A nanobody against a nucleotidyltransferase domain

The surface this nanobody covers has two characters. One part is a helix displaying oily side chains, and beside it a strand and nearby loops offer backbone groups and charged residues. Both belong to our target, a nucleotidyltransferase domain-containing protein from Alphaproteobacteria.

Target sequence: MRRDEAIARLRAAEPEIRARGVGGLYLFGSVARDAGEAHSDIDVFVDPDPTRRFGFGEFMAVYELLQERLGAKVDYTTREGLHRRLRPEIKNMAVRVL

Starting nanobody, numbered sequentially along its chain: QVQLQESGGGLVQAGSSLRLACAATGSGFSIIFMGWYRQAPGKQRGMVAIIDSGGNTEYADSVKGRFTISRDNAKNTVYLQMNSLKPEDTATYYCHAYVDLYGPGYVSRHVYWGQGTQVTVSS

Co-folded model of the target and the binder:
Amino acid sequence: MRRDEAIARLRAAEPEIRARGVGGLYLFGSVARDAGEAHSDIDVFVDPDPTRRFGFGEFMAVYELLQERLGAKVDYTTREGLHRRLRPEIKNMAVRVL
Amino acid sequence: QVQLQESGGGLVQAGSSLRLACAATGSGFSIIFMGWYRQAPGKQRGMVAIIDSGGNTEYADSVKGRFTISRDNAKNTVYLQMNSLKPEDTATYYCHAYVDLYGPGYVSRHVYWGQGTQVTVSS
Repeated sequence: MRRDEAIARLRAAEPEIRARGVGGLYLFGSVARDAGEAHSDIDVFVDPDPTRRFGFGEFMAVYELLQERLGAKVDYTTREGLHRRLRPEIKNMAVRVL
Repeated sequence: QVQLQESGGGLVQAGSSLRLACAATGSGFSIIFMGWYRQAPGKQRGMVAIIDSGGNTEYADSVKGRFTISRDNAKNTVYLQMNSLKPEDTATYYCHAYVDLYGPGYVSRHVYWGQGTQVTVSS
């Protein structure tokens, strides 16, 4: 999937994503570099909105929503789920979408 | 790699009980939370119950008081005790887990899904 298409789909779902307690959403990996192929997983991490609940239910609801709206497999995590030694590299290449 | 294997599904009459199990197997991981989703024909997959490593739980409103999720940390296994089953509980039940993988990848935490087990409740 092209980066611009992924961003457009994610932005179209912004109200639903934020309603589930997401404060920020980032693309990284091959799609963020616009090097993704049709079968590439889409790498996403989210930051919780500190003013809203973001528990297991909300985390999983966002996962389901992202896969539905992107129509592709999503490698989904939070900032804490990024490998500690590699976080600076990921942050440098990540594209903030929301 | 982690694999999730569900068991315990079947065909039962309304009012009956079933117990589902989901075992997480593999090496180099720890479980952050596990749980159950279900999907009826023509519907989206919906949350049923989730439990974390500390024993904190969350349930869908439609199953509260009837379903109980529990875990065996030594076996990396969760159970779903389903009592007072109704025809509307008919679905494929999927185990899921959010796990922390040990290893060199950019992402250490991942969501995994099982293959599903069928539960059918006849009136």

At the start, the nanobody's F33, Y98, V111 and their neighbors cover target helix residues F56, F59, M60 and Y63, while its long CDR3 loop reaches target D75, G81 and H83. Every structure and outcome here is a computer prediction, unconfirmed by experiment. Each mutant is made from and compared with the parent, the best design so far. All edits are in the nanobody.

We begin with Y98S/V111M in CDR3, and predicted binding is much weaker. In the parent, Y98 touches target F59 and hydrogen-bonds to target T77, while V111 rests on the helix. The mutant cannot be placed reliably on the target, and we cannot separate the two effects.

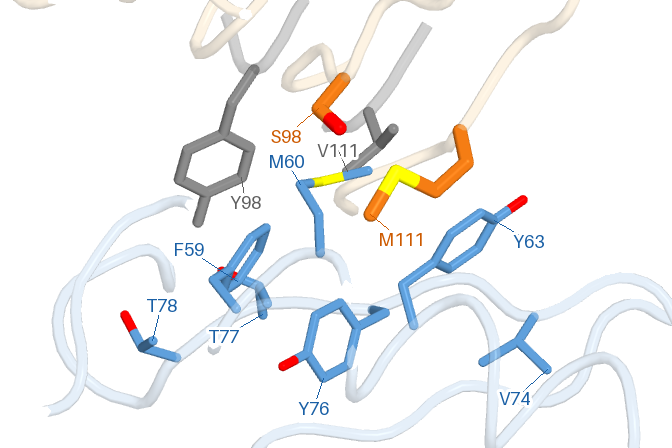
Y98S/V111M near target F59, M60, Y63 and T77, with old side chains gray, new ones orange and target residues blue. The close-ups each come from a single predicted structure, whose polar contacts are dashed; the text follows the consensus of the predictions, so the two can differ.

Y98W/Y106F, also in CDR3, ranks far lower. Both edits remove a hydroxyl group from a tyrosine that was hydrogen-bonding, Y98 to target T77 and Y106 to target E89. Those bonds may matter, but no dependable complex emerges to tell us.

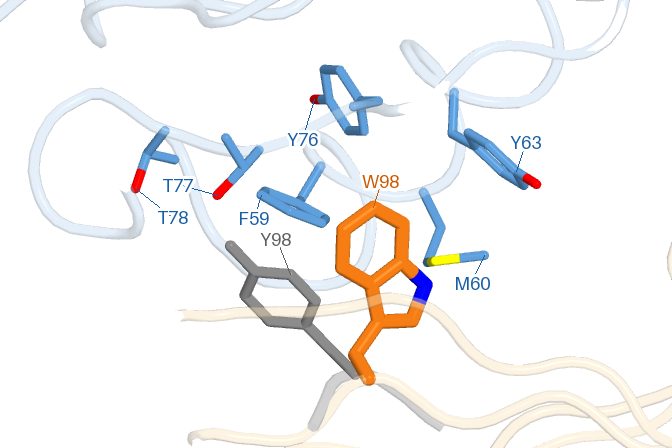
Y98W beside target F59, Y76 and T77.

H110Y is predicted to weaken binding. The CDR3 histidine hydrogen-bonds to D75 on the target strand, whereas the tyrosine finds no lasting partner. With the loop in this arrangement, the longer side chain probably cannot reproduce that bond.

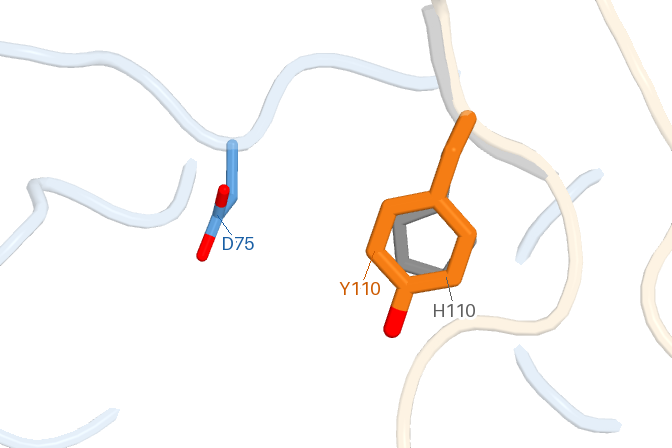
H110Y beside target D75.

Over in CDR2, D52Y is heavily disfavored by the calculation. The short aspartate lies against target F56. A bulky ring may crowd that spot, although the mutant's placement is too uncertain to show it.

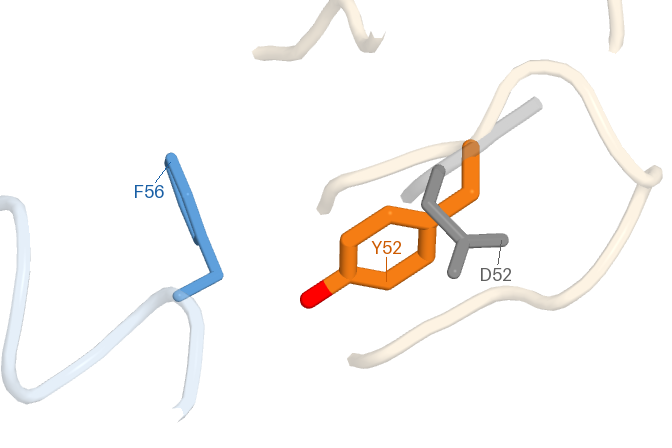
D52Y next to target F56.

With H110F, predicted binding is weaker. Phenylalanine has no polar group to continue the histidine's hydrogen bond to target D75. That is a plausible cause, but we have no trustworthy structure to check.

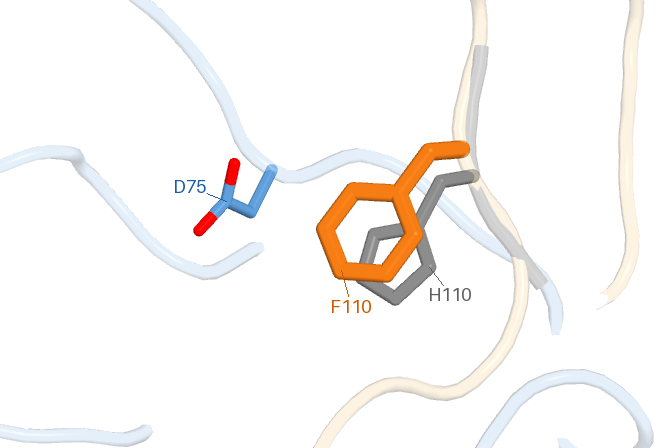
H110F beside target D75.

N56R/S108K is predicted to strengthen binding, and this mutant becomes the parent. In CDR2, N56 only grazes target F56, while the longer arginine lies against it. In CDR3, S108 hydrogen-bonds to the backbone of target G81; the lysine instead forms a salt bridge with target D41 and rests on target D75, a sensible home for a positive charge. Either edit could be responsible. Neighboring contacts shift too: the nanobody's H110 now meets target D41 and K73, and its Y98 hydrogen-bonds to the backbone of target Y76.

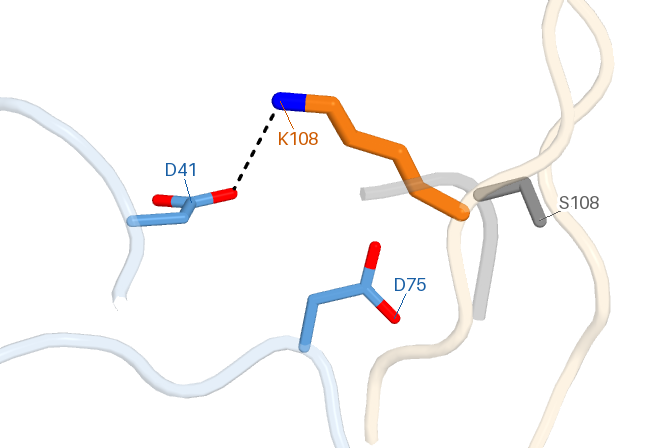
S108K near target D41 and D75, with the old nanobody overlaid on the new pose.

F33G, in CDR1, ranks far below this parent. The phenylalanine spans target F56, F59 and M60, and glycine has no side chain to cover them. No convincing complex remains, which suggests that the ring is a hydrophobic anchor.

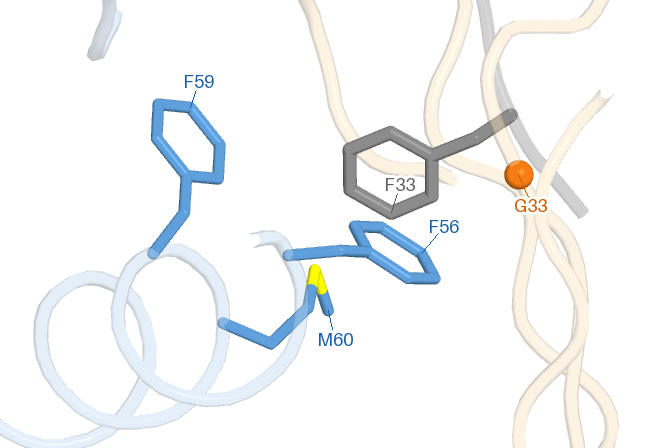
F33G facing target F56, F59 and M60.

D52R/Y98F is predicted to diminish binding sharply. It puts a long, positive side chain where aspartate touched target F56, and removes the hydroxyl that reached the backbone of target Y76. The binding geometry is unresolved, so this mutant alone cannot apportion the loss.

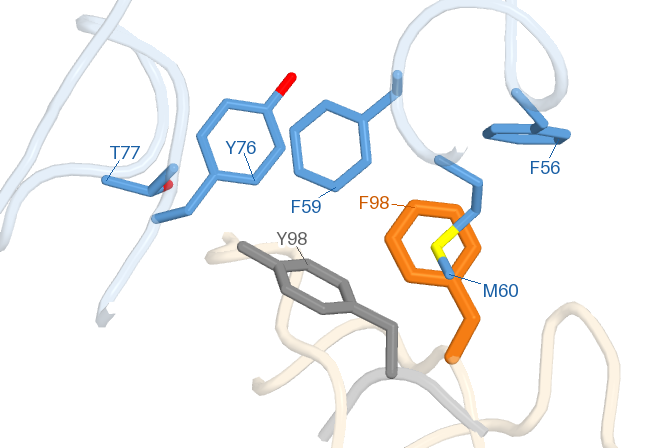
Y98F near target F59, Y76 and T77.

Now H110Y appears on the parent carrying N56R/S108K, where it ranks higher and is kept. Like the histidine, the tyrosine hydrogen-bonds to target D41 and touches target K73, but it also covers target V74 and D75. Next door, the nanobody's R109 gains a backbone-to-backbone hydrogen bond with target Y76. Notice that this same edit was disfavored earlier. The rearranged loop apparently gives the larger ring a surface to lie on.

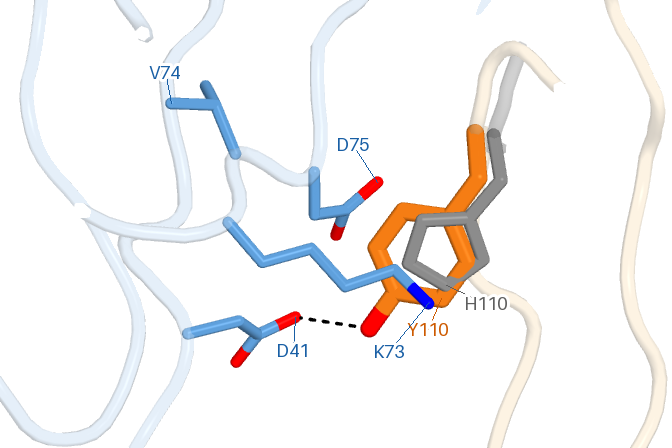
H110Y with target D41, K73, V74 and D75.

For R109I/Y110R in CDR3, predicted binding is far weaker. Isoleucine gives up the arginine's salt bridge to target D75. The new R110 pairs with target D41, but brings positive charge close to target K73 and loses the ring's packing. The nanobody's K108 also loses target D43 and D75, so the exact placement of charge seems to matter.

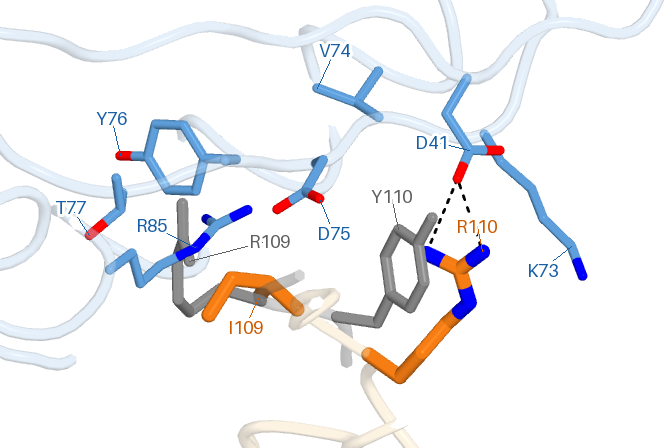
R109I/Y110R among target D41, K73, D75 and R85.

Y98F on its own is strongly disfavored. The parent's tyrosine touches target F59 and bonds to the backbone of target Y76. Removing just its hydroxyl leaves no reliable complex, our clearest suggestion that this hydrogen bond is important.

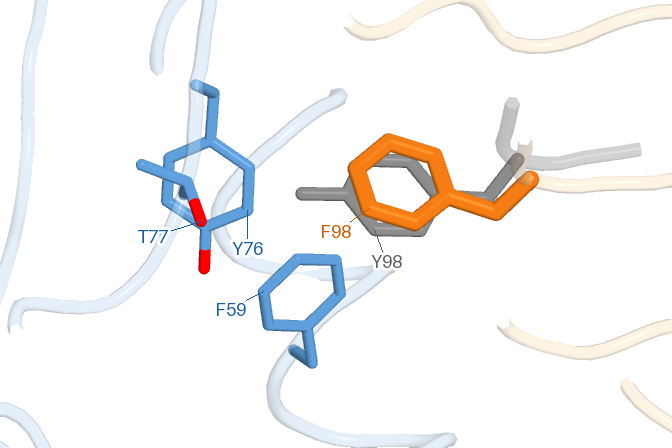
Y98F beside target F59, Y76 and T77.

H96R/V111T, at the two ends of CDR3, ranks much lower. Both positions keep their helix contacts; arginine adds a salt bridge to target E64, and threonine's backbone bonds to target Y63. However, framework residues Y37 and W113 lose target M60, and the nanobody's R109 loses its backbone bond to target Y76. The new polar contacts apparently do not repay those losses.

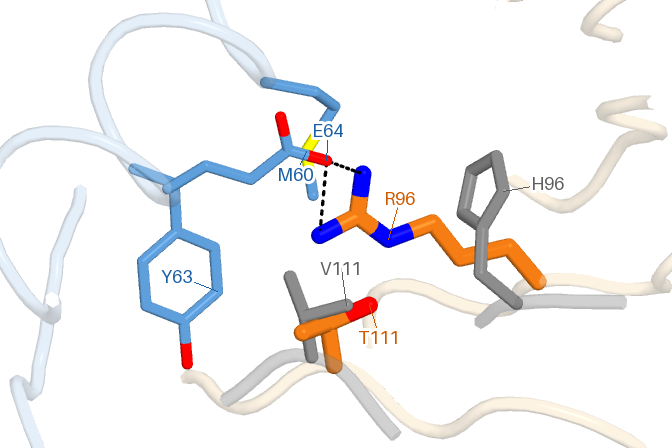
H96R/V111T near target M60, Y63 and E64.

F33Y/R56Y is predicted to weaken binding greatly. At position 33, tyrosine keeps target F56 but loses F59 and M60, perhaps because a hydroxyl fits poorly in that oily patch. At position 56, it makes no consistent contact. The salt bridge from the nanobody's E58 to target R53 also disappears, and either edit may contribute.

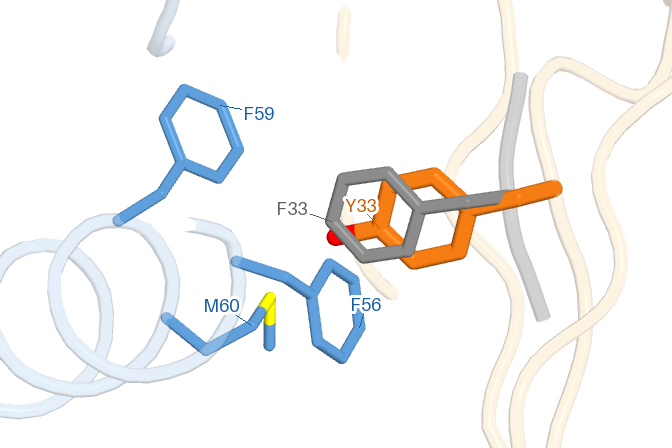
F33Y facing target F56, F59 and M60.

With Y98H/Y112F in CDR3, the mutant ranks far lower. Histidine still touches target F59 but lacks the bond to target Y76, consistent with a need for tyrosine's reach and hydroxyl. Position 112 loses only a glancing contact with target K73, though its share is not isolated.

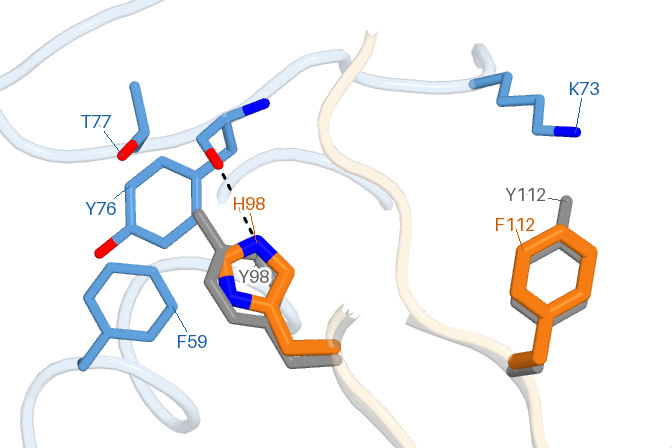
Y98H/Y112F near target F59, K73 and Y76.

D52G leaves predicted binding about the same, and the parent stays. Glycine scarcely reaches target F56, where aspartate rested, while the nanobody's K108 gains a salt bridge to target D75. The aspartate seems dispensable, so the earlier trouble with tyrosine here more likely reflects bulk than lost charge.

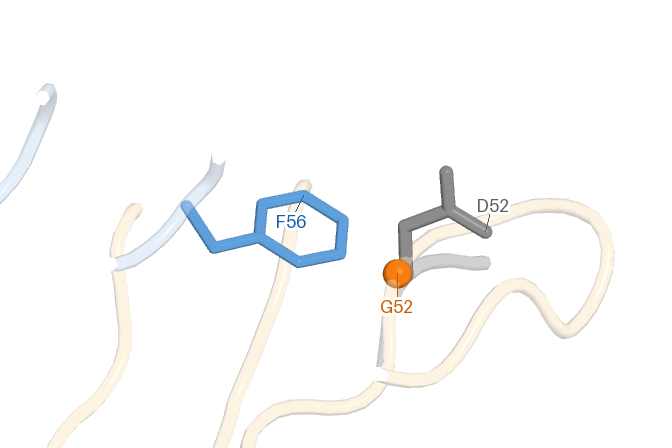
D52G next to target F56.

R56Y alone is disfavored by the calculation. Tyrosine lies against target F56 as arginine does, but the nanobody's D52 loses that ring, and its E58 loses a hydrogen bond to the backbone of target G57. Flexible arginine may fit better with its CDR2 neighbors.

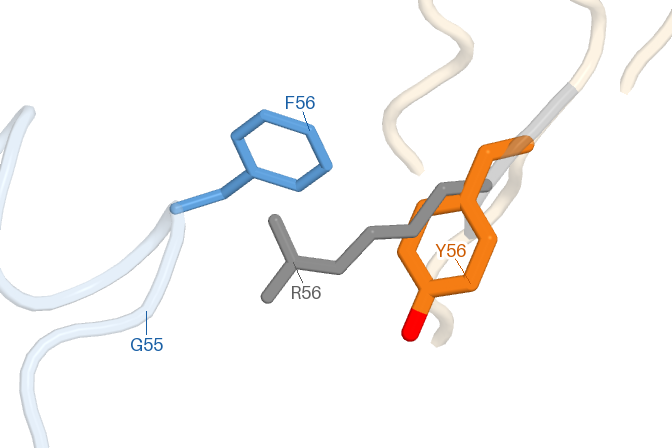
R56Y beside target G55 and F56.

D52N/V111I is predicted to diminish binding. Asparagine retains the contact with target F56, isoleucine retains target M60 and Y63, and the nanobody's K108 gains a salt bridge to target D75. These contacts do not explain the drop.

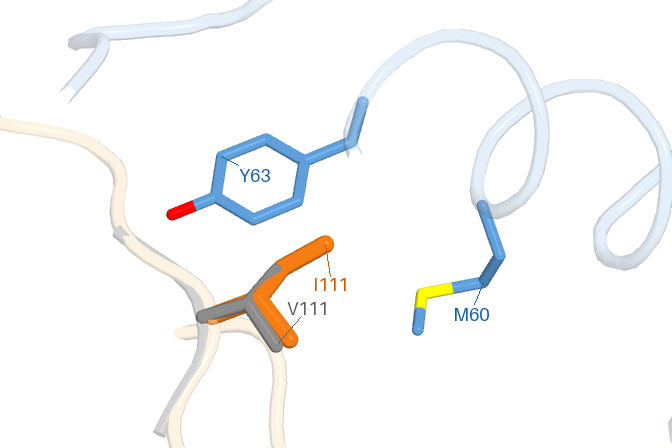
V111I beside target M60 and Y63.

The best design overall carries N56R/S108K/H110Y. It ranks far higher than the start, with moderate confidence in its predicted interface.

Final sequence: QVQLQESGGGLVQAGSSLRLACAATGSGFSIIFMGWYRQAPGKQRGMVAIIDSGGRTEYADSVKGRFTISRDNAKNTVYLQMNSLKPEDTATYYCHAYVDLYGPGYVKRYVYWGQGTQVTVSS

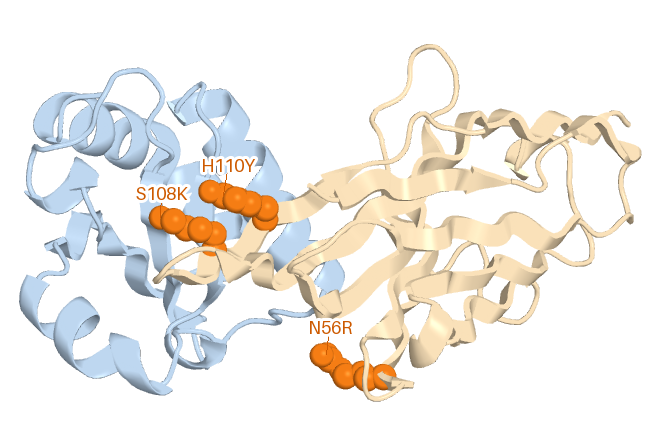
The whole final complex, with the target pale blue, the nanobody pale orange and the N56R/S108K/H110Y side chains as orange spheres.

So what does this target want? Over its helix, the predictions favor close hydrophobic cover, with the nanobody's F33 spanning target F56, F59 and M60, supported by nanobody residues Y37, I50, H96, V111 and W113. They favor tyrosine at 98, whose ring meets the helix while its hydroxyl reaches the strand, and arginine over tyrosine at 56.

Along the target strand and its acidic surroundings, they favor the nanobody's K108 and R109 facing target D41, D43 and D75, together with Y110 lying across target K73 to D75. That tyrosine is favored only with N56R/S108K already present, a pair whose separate contributions remain unknown.

The predictions argue against removing the ring at 33 or the hydroxyl at 98, adding bulk at 52, moving the positive charge from 109 to 110, and trading packing around target M60 for extra polar contacts.